The target is a DinB-like domain-containing protein from Bacteroidota.

Target sequence: MEKPFDILNKNRILILRLIEPLSFEQLTTIPAGFNNHIVWNVAHLVVTQQLLCYKLSGLNCLIDDHLIQAYRKGTAPSNDPQLTPEKFETIKSLFQELPEQLEKDYHSNVFTSYHEYTTSANVTLYNIEEAIQFNNYHEGLHLGSILALKRVVTL

Starting minibinder sequence: MNALEMLLDYVAKNFSPEEQKEFEEMRARAEKQFPKASDEQMAQQLMIALRNAELQKKFGGFLGAKSSV

Structure prediction before any mutation:
């Protein structure tokens, strides 16, 4: 499992570096042809990793429910009308810290069961190892979305 | 022709009337969001917007985006 954790951590670092020079206005712009913004994509990754790894393992997520409800699959930026630069700093802290916590929990044998789940990609997950690997795939898709958003908002 | 004029010509020749209407709505929104964009910058923005809208149509559930329709 070392390589899946390495990929997750490094992908999160790459995303943080890509967005670091952007203003809050750029981070929260929903460009023509897009349904969300960069902040939504970052927060969506935080929420989805928690749902795939913790909730589907029968565990409490390590984030507040209001963050889940605002950024889970099927939401949009309009679901978080109270977003501020300060809230985004908190989201970035979670984004950076939670992969390390996942790795610690995995090696501590925290994940003992998994609720079988078929993703919208028609991939069925049976255990935590498969969930971590699928989450890396999902985070790569959102890296692509963030890159496209960044190109548009920096024109 | 510059990049924007080439894109507009391509749209006029290759898009259905409904697609042209959707494109013009997208263009109007982009011009409001980026009023200082050069023609070259606007062409780039619109090409990115068109590609993203197509991906959302085909793979939107994959990307976790809310369908607003």
């Amino acid at each position: 499992m070392e390589k899946p954790f390495d990929i997750l951590n490094k992908n999160r670092i790459l995303i943080l570096r890509l967005i670091e020079p952007l203003s809050f206005e750029q981070l929260t712009t929903i460009p023509a042809g897009f349904n969300n913004h960069i902040v939504w994509n970052v927060a969506h990754l935080v929420v989805t990793q928690q749902l795939l790894c913790y909730k589907l393992s029968g565990l409490n997520c390590l984030i507040d429910d209001h963050l889940i409800q605002a950024y889970r699959k099927g939401t949009a930026p309009s679901n978080d009308p109270q977003l501020t630069p300060e809230k985004f700093e908190t989201i970035k802290s979670l984004f950076q810290e939670l992969p390390e916590q996942l790795e610690k929990d995995y090696h501590s044998n925290v994940f003992t069961s998994y609720h079988e789940y078929t993703t919208s990609a028609n991939v069925t997950l049976y255990n935590i190892e498969e969930a971590i690997q699928f989450n890396n795939y999902h985070e790569g898709l959102h890296l692509g979305s963030i890159l496209a958003l960044k190109r548009v908002v920096t024109l | 022709m510059n990049a924007l004029e080439m894109l507009l010509d391509y749209v006029a020749k290759n898009f259905s009337p409904e697609e042209q209407k959707e494109f013009e709505e997208m263009r109007a929104r982009a011009e409001k969001q980026f009023p200082k964009a050069s023609d070259e910058q606007m062409a780039q923005q619109l090409m990115i917007a068109l590609r993203n809208a197509e991906l959302q149509k085909k793979f939107g559930g994959f990307l976790g985006a809310k369908s607003s329709v």

All structures and effects on binding described here are computed predictions rather than measurements.

## Variant 1

Is the combined effect of the binder substitutions A30F, F34S, Q45F and G64T on affinity positive, negative or null?

Strongly negative, the prediction says, so the starting design remains the running best. There, binder F34 and Q45 rest against target V152, and loop residue G64 forms a backbone hydrogen bond with target G74. The variant has no reliable modelled placement, and no one substitution can be blamed.

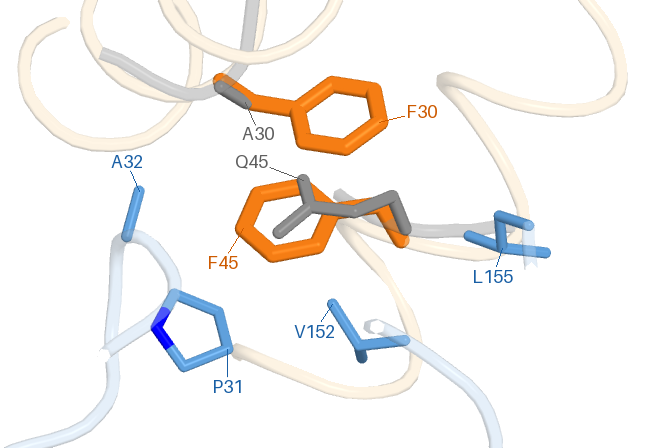
Q45F and A30F, with old side chains gray and new ones orange, near target P31, A32, V152 and L155 in blue. The close-ups each come from a single predicted structure, whose polar contacts are dashed; some don't hold up in repeat predictions, and the text doesn't count them.

## Variant 2

Should F34L with K66R be considered a downgrade from the running best?

Yes, a predicted downgrade. Binder F34 originally touches target V152 and V153, while K66 lies along target G74 and T75. Both loop substitutions keep their chemical class, so shape may matter, but the new contacts are too uncertain to tell.

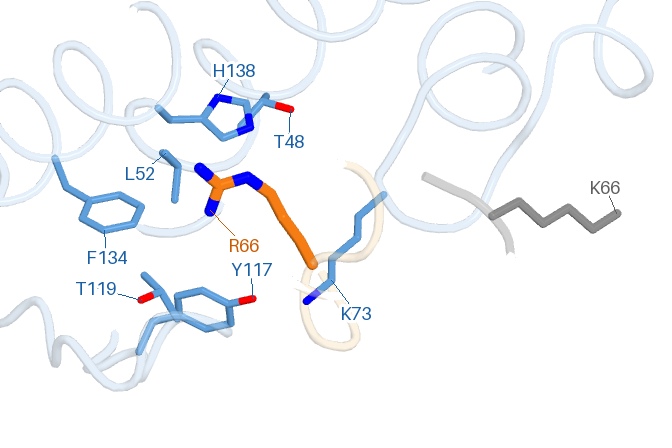
K66R overlaid on the earlier pose, with target residues including K73, Y117, F134 and H138.

## Variant 3

How does the variant with M26Y, F34Y, Q44L and I48D bind compared with the running best?

It is predicted to bind far more weakly. I48, in the binder's third helix, normally nestles among target F34, R151 and V152. Burying aspartate's charge there is plausibly costly, though with three other changes and no dependable pose, this is only an inference.

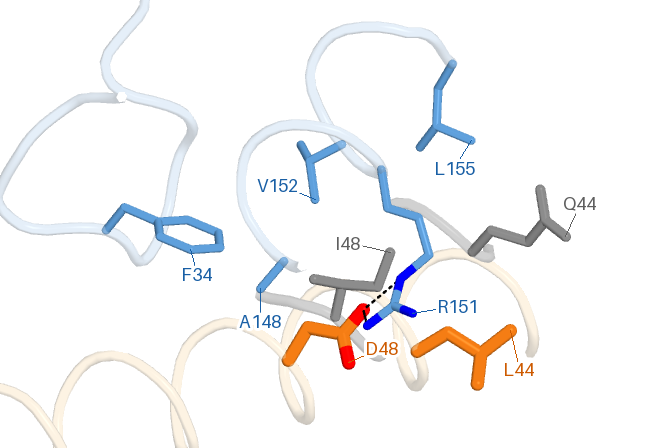
I48D and Q44L beside target F34, A148, R151, V152 and L155.

## Variant 4

Is the variant with A30D, F34A, G61I and A65M a stronger binder?

No, it is expected to be much weaker, and its position on the target is unresolved. F34A removes the ring that meets target V152 and V153. G61I may also strain the end of the third helix, whose backbone hydrogen-bonds to target S120.

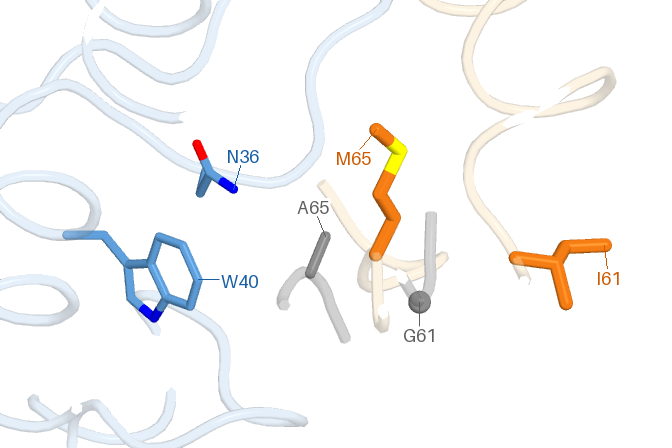
A65M and G61I overlaid on the earlier pose, with target N36 and W40.

## Variant 5

Would F34Y, Q45I, I48L and N52F together disrupt binding?

Yes, modelled binding is severely disrupted. Binder I48 and N52 both lean on target F34, and N52 hydrogen-bonds to the backbone of target G33. A phenylalanine side chain cannot make that bond, which is one possible cause, but no trustworthy complex emerges to check.

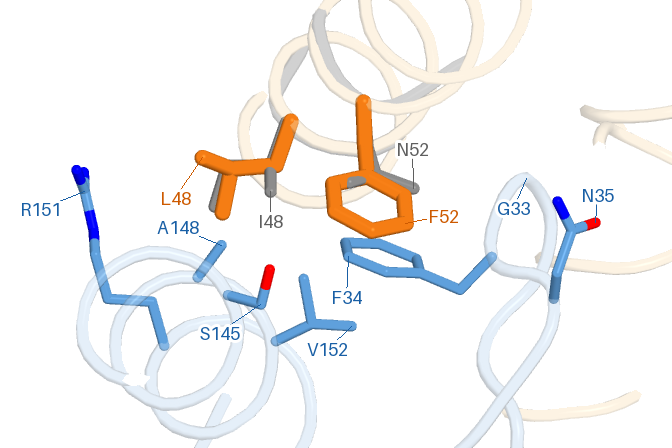
I48L and N52F among target residues including G33, F34, R151 and V152.

## Variant 6

Is the effect of Q41I, N52L, G61N and A65V on affinity positive, negative or null?

Negative by a wide computed margin. Binder Q41 and A65 only graze the target beforehand, whereas N52 and G61 hydrogen-bond to it. Leucine is close to asparagine in size but lacks its amide, so lost polarity may contribute. The new contacts are unknown.

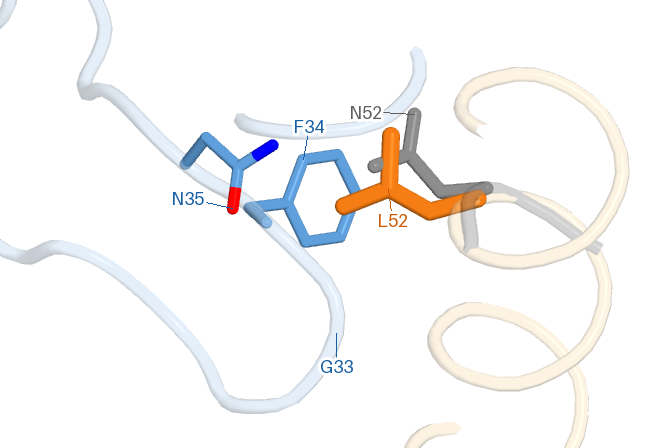
N52L overlaid on the earlier pose, with target G33, F34 and N35.

## Variant 7

Does R29Q count as a downgrade from the running best?

Yes, it is predicted to be one. In the binder's second helix, R29 hydrogen-bonds to the backbone of target I30 and touches target A32. Glutamine can also donate a hydrogen bond, and without a credible pose the decline goes unexplained.

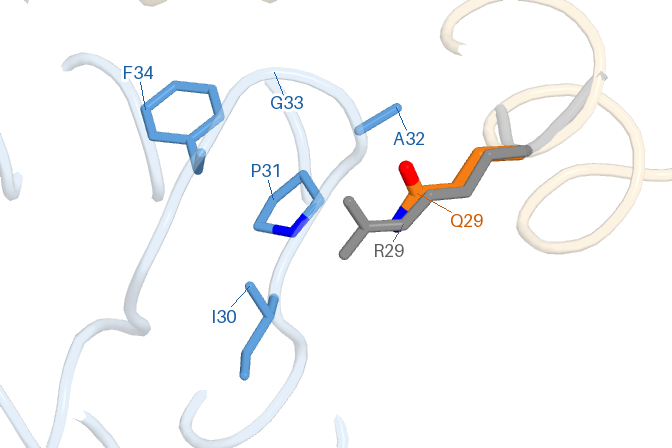
R29Q overlaid on the earlier pose, beside target I30 through F34.

## Variant 8

How does binding with Q45R, A49D, N52H and F62W compare with the running best?

It is modelled as weaker, with no settled arrangement. All four substitutions enlarge third-helix residues: Q45 faces target V152 and L155, A49 and N52 lie near target G33, and F62 meets target A121. Crowding or poorly placed charge could be responsible.

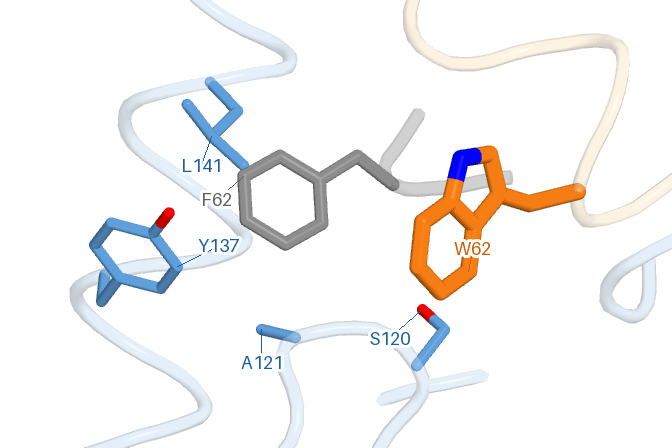
F62W overlaid on the earlier pose, with target S120, A121, Y137 and L141.

## Variant 9

Is the Q44E variant a stronger binder?

No, it is predicted to bind about as well. This third-helix position keeps its contact with target L155, and its new negative charge forms a salt bridge with target R151. Binder A65 also settles against target W40. The cost of stripping water from the charges may offset the gain, and the variant is not kept.

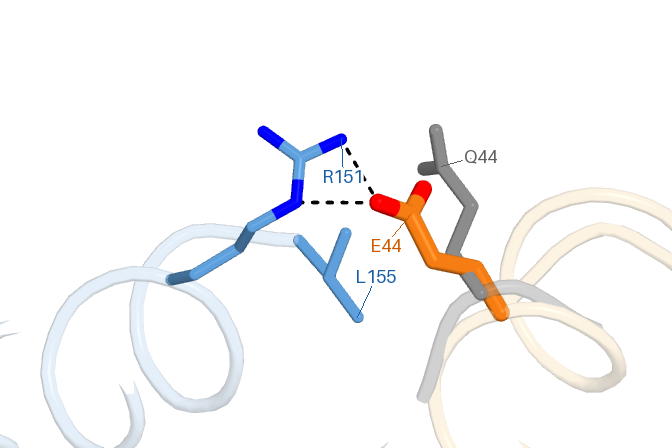
Q44E beside target R151 and L155.

## Variant 10

Would A49G with E54R disrupt binding?

No, computed binding looks undisturbed. In the third helix, G49 brushes target F34 as well as A32 and G33, while position 54 makes no lasting contact either way. Binder V69 gains packing against target T48 and L52, but L63 loses its hold on target L141 and H142. These shifts may cancel, and the starting design stays.

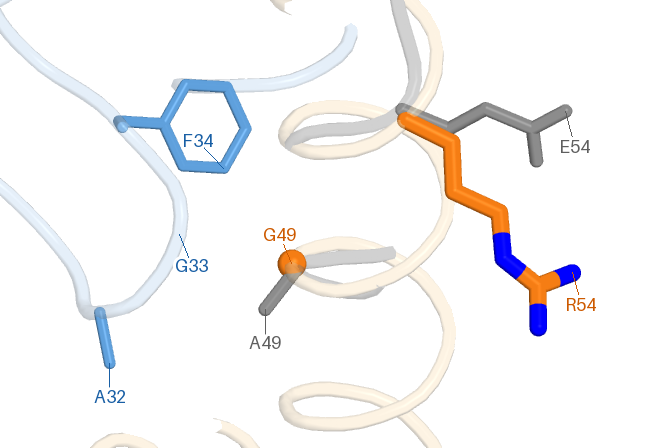
A49G and E54R, with target A32, G33 and F34.

## Variant 11

Do I48Y and G64L have a positive, negative or null effect on affinity?

A large negative one is predicted. Tyrosine may be too bulky for the site that I48 fills between target F34, R151 and V152, and leucine may hinder the binder loop's approach to target G74. The modelled complex is too doubtful to separate these possibilities.

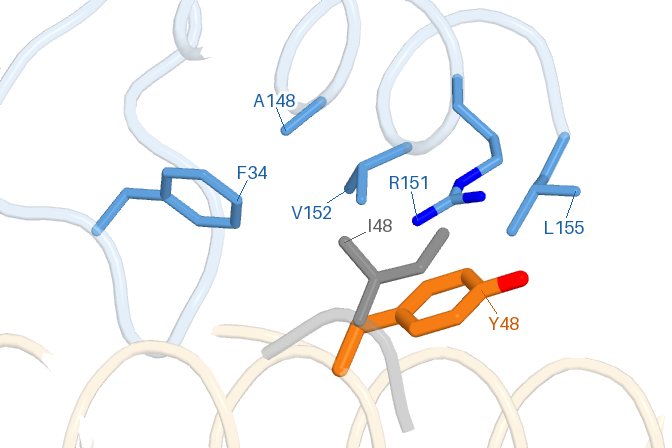
I48Y beside target F34, A148, R151, V152 and L155.

## Variant 12

Should the combination of R29Q, Q44E, A53R and F62M be considered a downgrade?

No, it is a large predicted upgrade and becomes the running best. Binder Q29 keeps the hydrogen bond to target I30, E44 pairs with target R151, and R53 only skims target G33. Flexible M62 reaches target L141 as well as A121, perhaps fitting this nonpolar patch better than a rigid ring.

Alone, R29Q hurts and Q44E is neutral, which points to F62M, A53R or an effect of the combination.

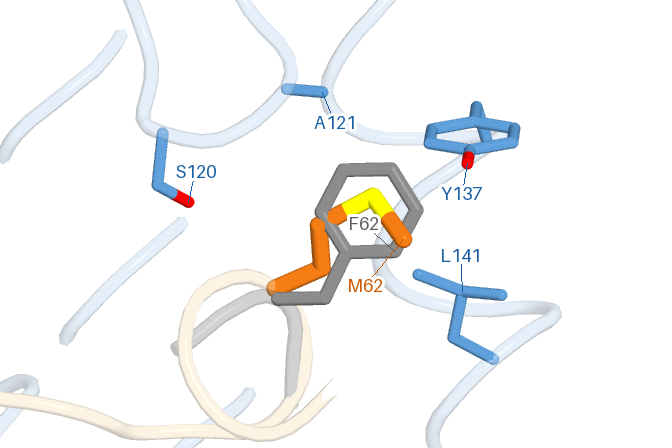
F62M beside target S120, A121, Y137 and L141.

## Variant 13

How does the variant with R53E and G64I bind relative to the running best?

Far more weakly, according to the prediction, which yields no firm placement. R53E reverses a charge near target G33, while G64I puts a branched side chain where the binder backbone pairs with target G74. As with threonine and leucine, there may be no room at position 64.

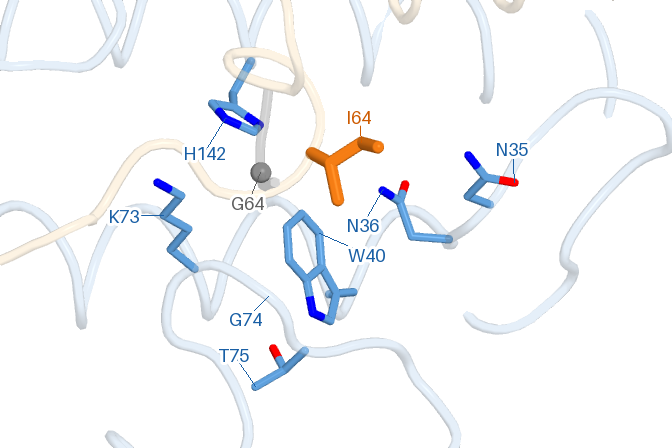
G64I among target residues including N35, W40, G74 and H142.

## Variant 14

Does A49G make a stronger binder?

Yes, it is modelled as stronger and is carried forward. Glycine again lightly touches target F34 alongside A32 and G33, and binder K66 gains contact with target G74. Losing a methyl group may let the third helix sit closer. Any benefit seems to depend on context, since A49G with E54R is neutral in the starting design.

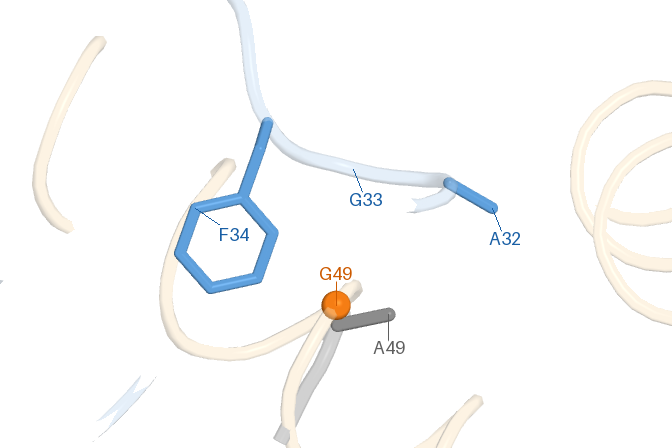
A49G beside target A32, G33 and F34.

## Variant 15

Would Q29F disrupt binding?

Yes, predicted binding suffers. The ring still rests on target A32 but cannot hydrogen-bond to the backbone of target I30, as arginine and glutamine can. Binder F34 also loses contact with target V153, and L63 its backbone bond to target H142. Packing alone appears to be a poor replacement at position 29.

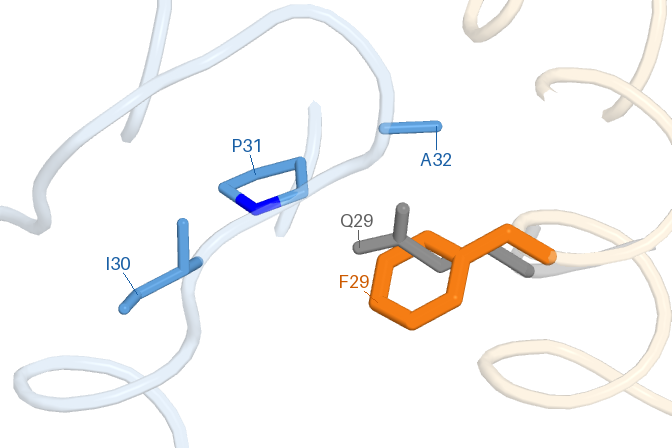
Q29F beside target I30, P31 and A32.

## Variant 16

Is the effect of N52G with K66L on affinity positive, negative or null?

It is computed to be sharply negative. N52G removes the side chain that bonds to target G33 and leans on target F34. K66L alters a loop residue that touches target G74 and bonds through its backbone to target N35. With the new pose uncertain, either could contribute.

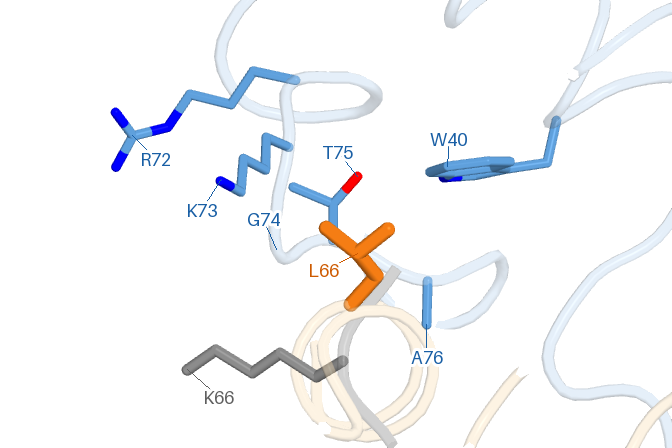
K66L overlaid on the earlier pose, with target W40 and R72 through A76.

## Variant 17

Is Q29F with Q33M a downgrade from the running best?

Yes, a steep predicted downgrade, with no convincing bound arrangement. These second-helix glutamines both hydrogen-bond to the backbone of target I30, and Q33 also to that of target A32. The nonpolar replacements lack those donors. Since Q29F alone does less harm, Q33M probably adds to the loss.

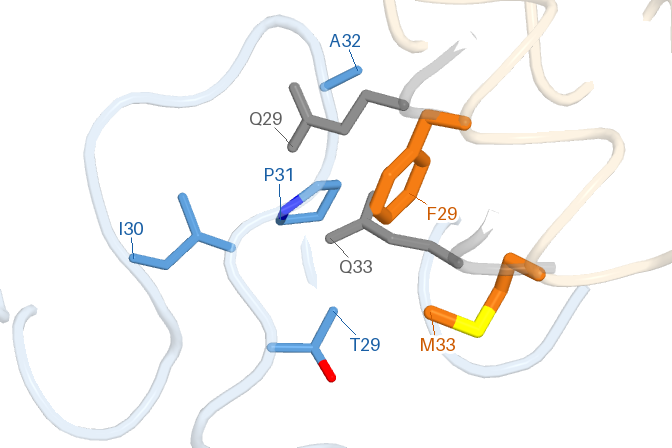
Q29F and Q33M beside target T29, I30, P31 and A32.

## Variant 18

How does the N52Q variant bind compared with the running best?

It is expected to bind much more weakly. Binder Q52 lies against target G33 and F34, but the hydrogen bond to the G33 backbone is gone. Glutamine carries the same amide on a chain one carbon longer, so exact reach appears to matter.

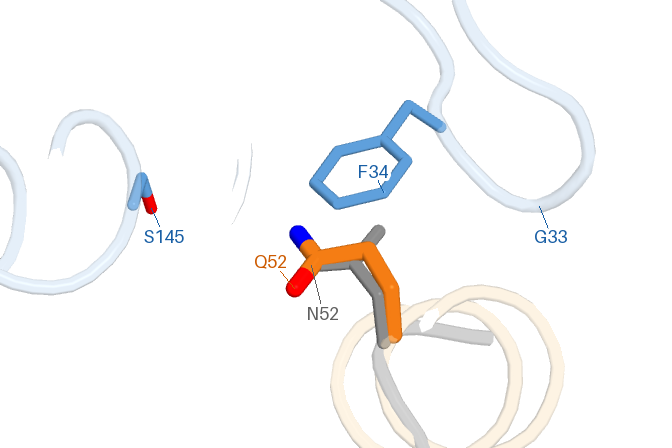
N52Q beside target G33, F34 and S145.

## Variant 19

Is the variant with E25K and Q45I a stronger binder?

Yes, it is predicted to be stronger and becomes the running best. Binder I45 meets target V152 and L155 as glutamine does, and its nonpolar surface probably suits them better. Binder Q33 gains packing with target P31 and E44 with target R151, while L63 loses its bond to target H142.

Position 25, in the second helix, makes no persistent contact, but its charge reversal could still contribute. Q45I also appears in the unsuccessful variant 5, so it is no guarantee of improvement.

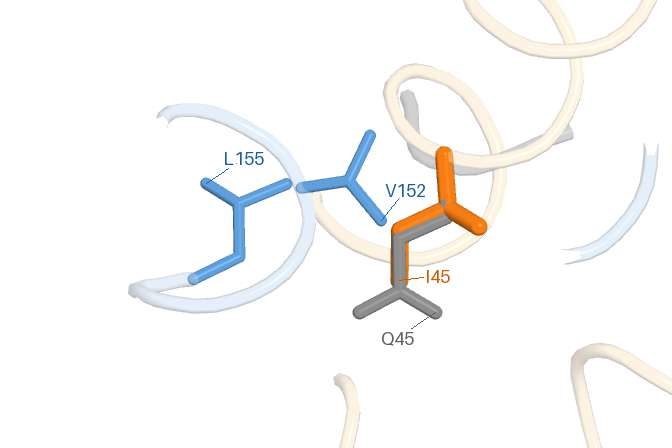
Q45I beside target V152 and L155.

## The overall best design

Variant 19 is the overall best, with predicted binding far better than that of the start. It carries E25K, R29Q, Q44E, Q45I, A49G, A53R and F62M.

Final sequence: MNALEMLLDYVAKNFSPEEQKEFEKMRAQAEKQFPKASDEQMAEILMIGLRNRELQKKFGGMLGAKSSV

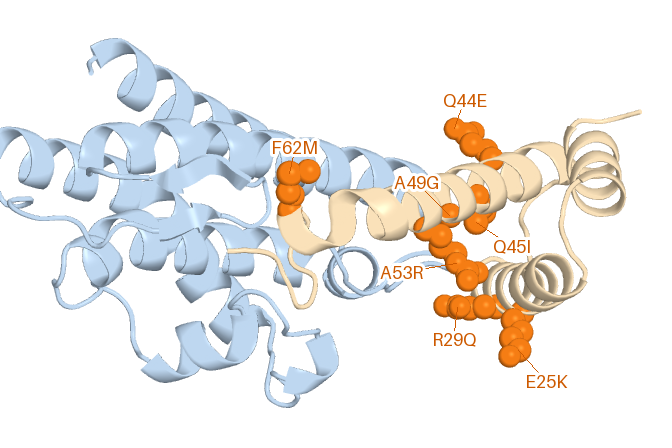
The whole final complex, with the target pale blue, the binder pale orange and side chains that differ from the start as orange spheres.

## What this target wants

Along the target loop from I30 to F34, the predictions favor side chains that hydrogen-bond to backbone: binder Q29, Q33 and especially N52, where even glutamine falls far behind. Nearby, glycine at binder position 49 can help.

Around target R151, V152 and L155, they favor nonpolar packing from binder F34, I45 and I48. Binder E44 adds a salt bridge, though it brings no predicted gain alone. Toward the binder's tail, the favored design places M62 on target A121, while G61 and G64 make backbone bonds to target S120 and G74, respectively.

The clearest things to avoid are lengthening binder N52 and trading the hydrogen bond at position 29 for a nonpolar ring. Every variant replacing binder F34, I48, G61 or G64 also fares worse in the predictions, although those positions are only ever changed alongside others.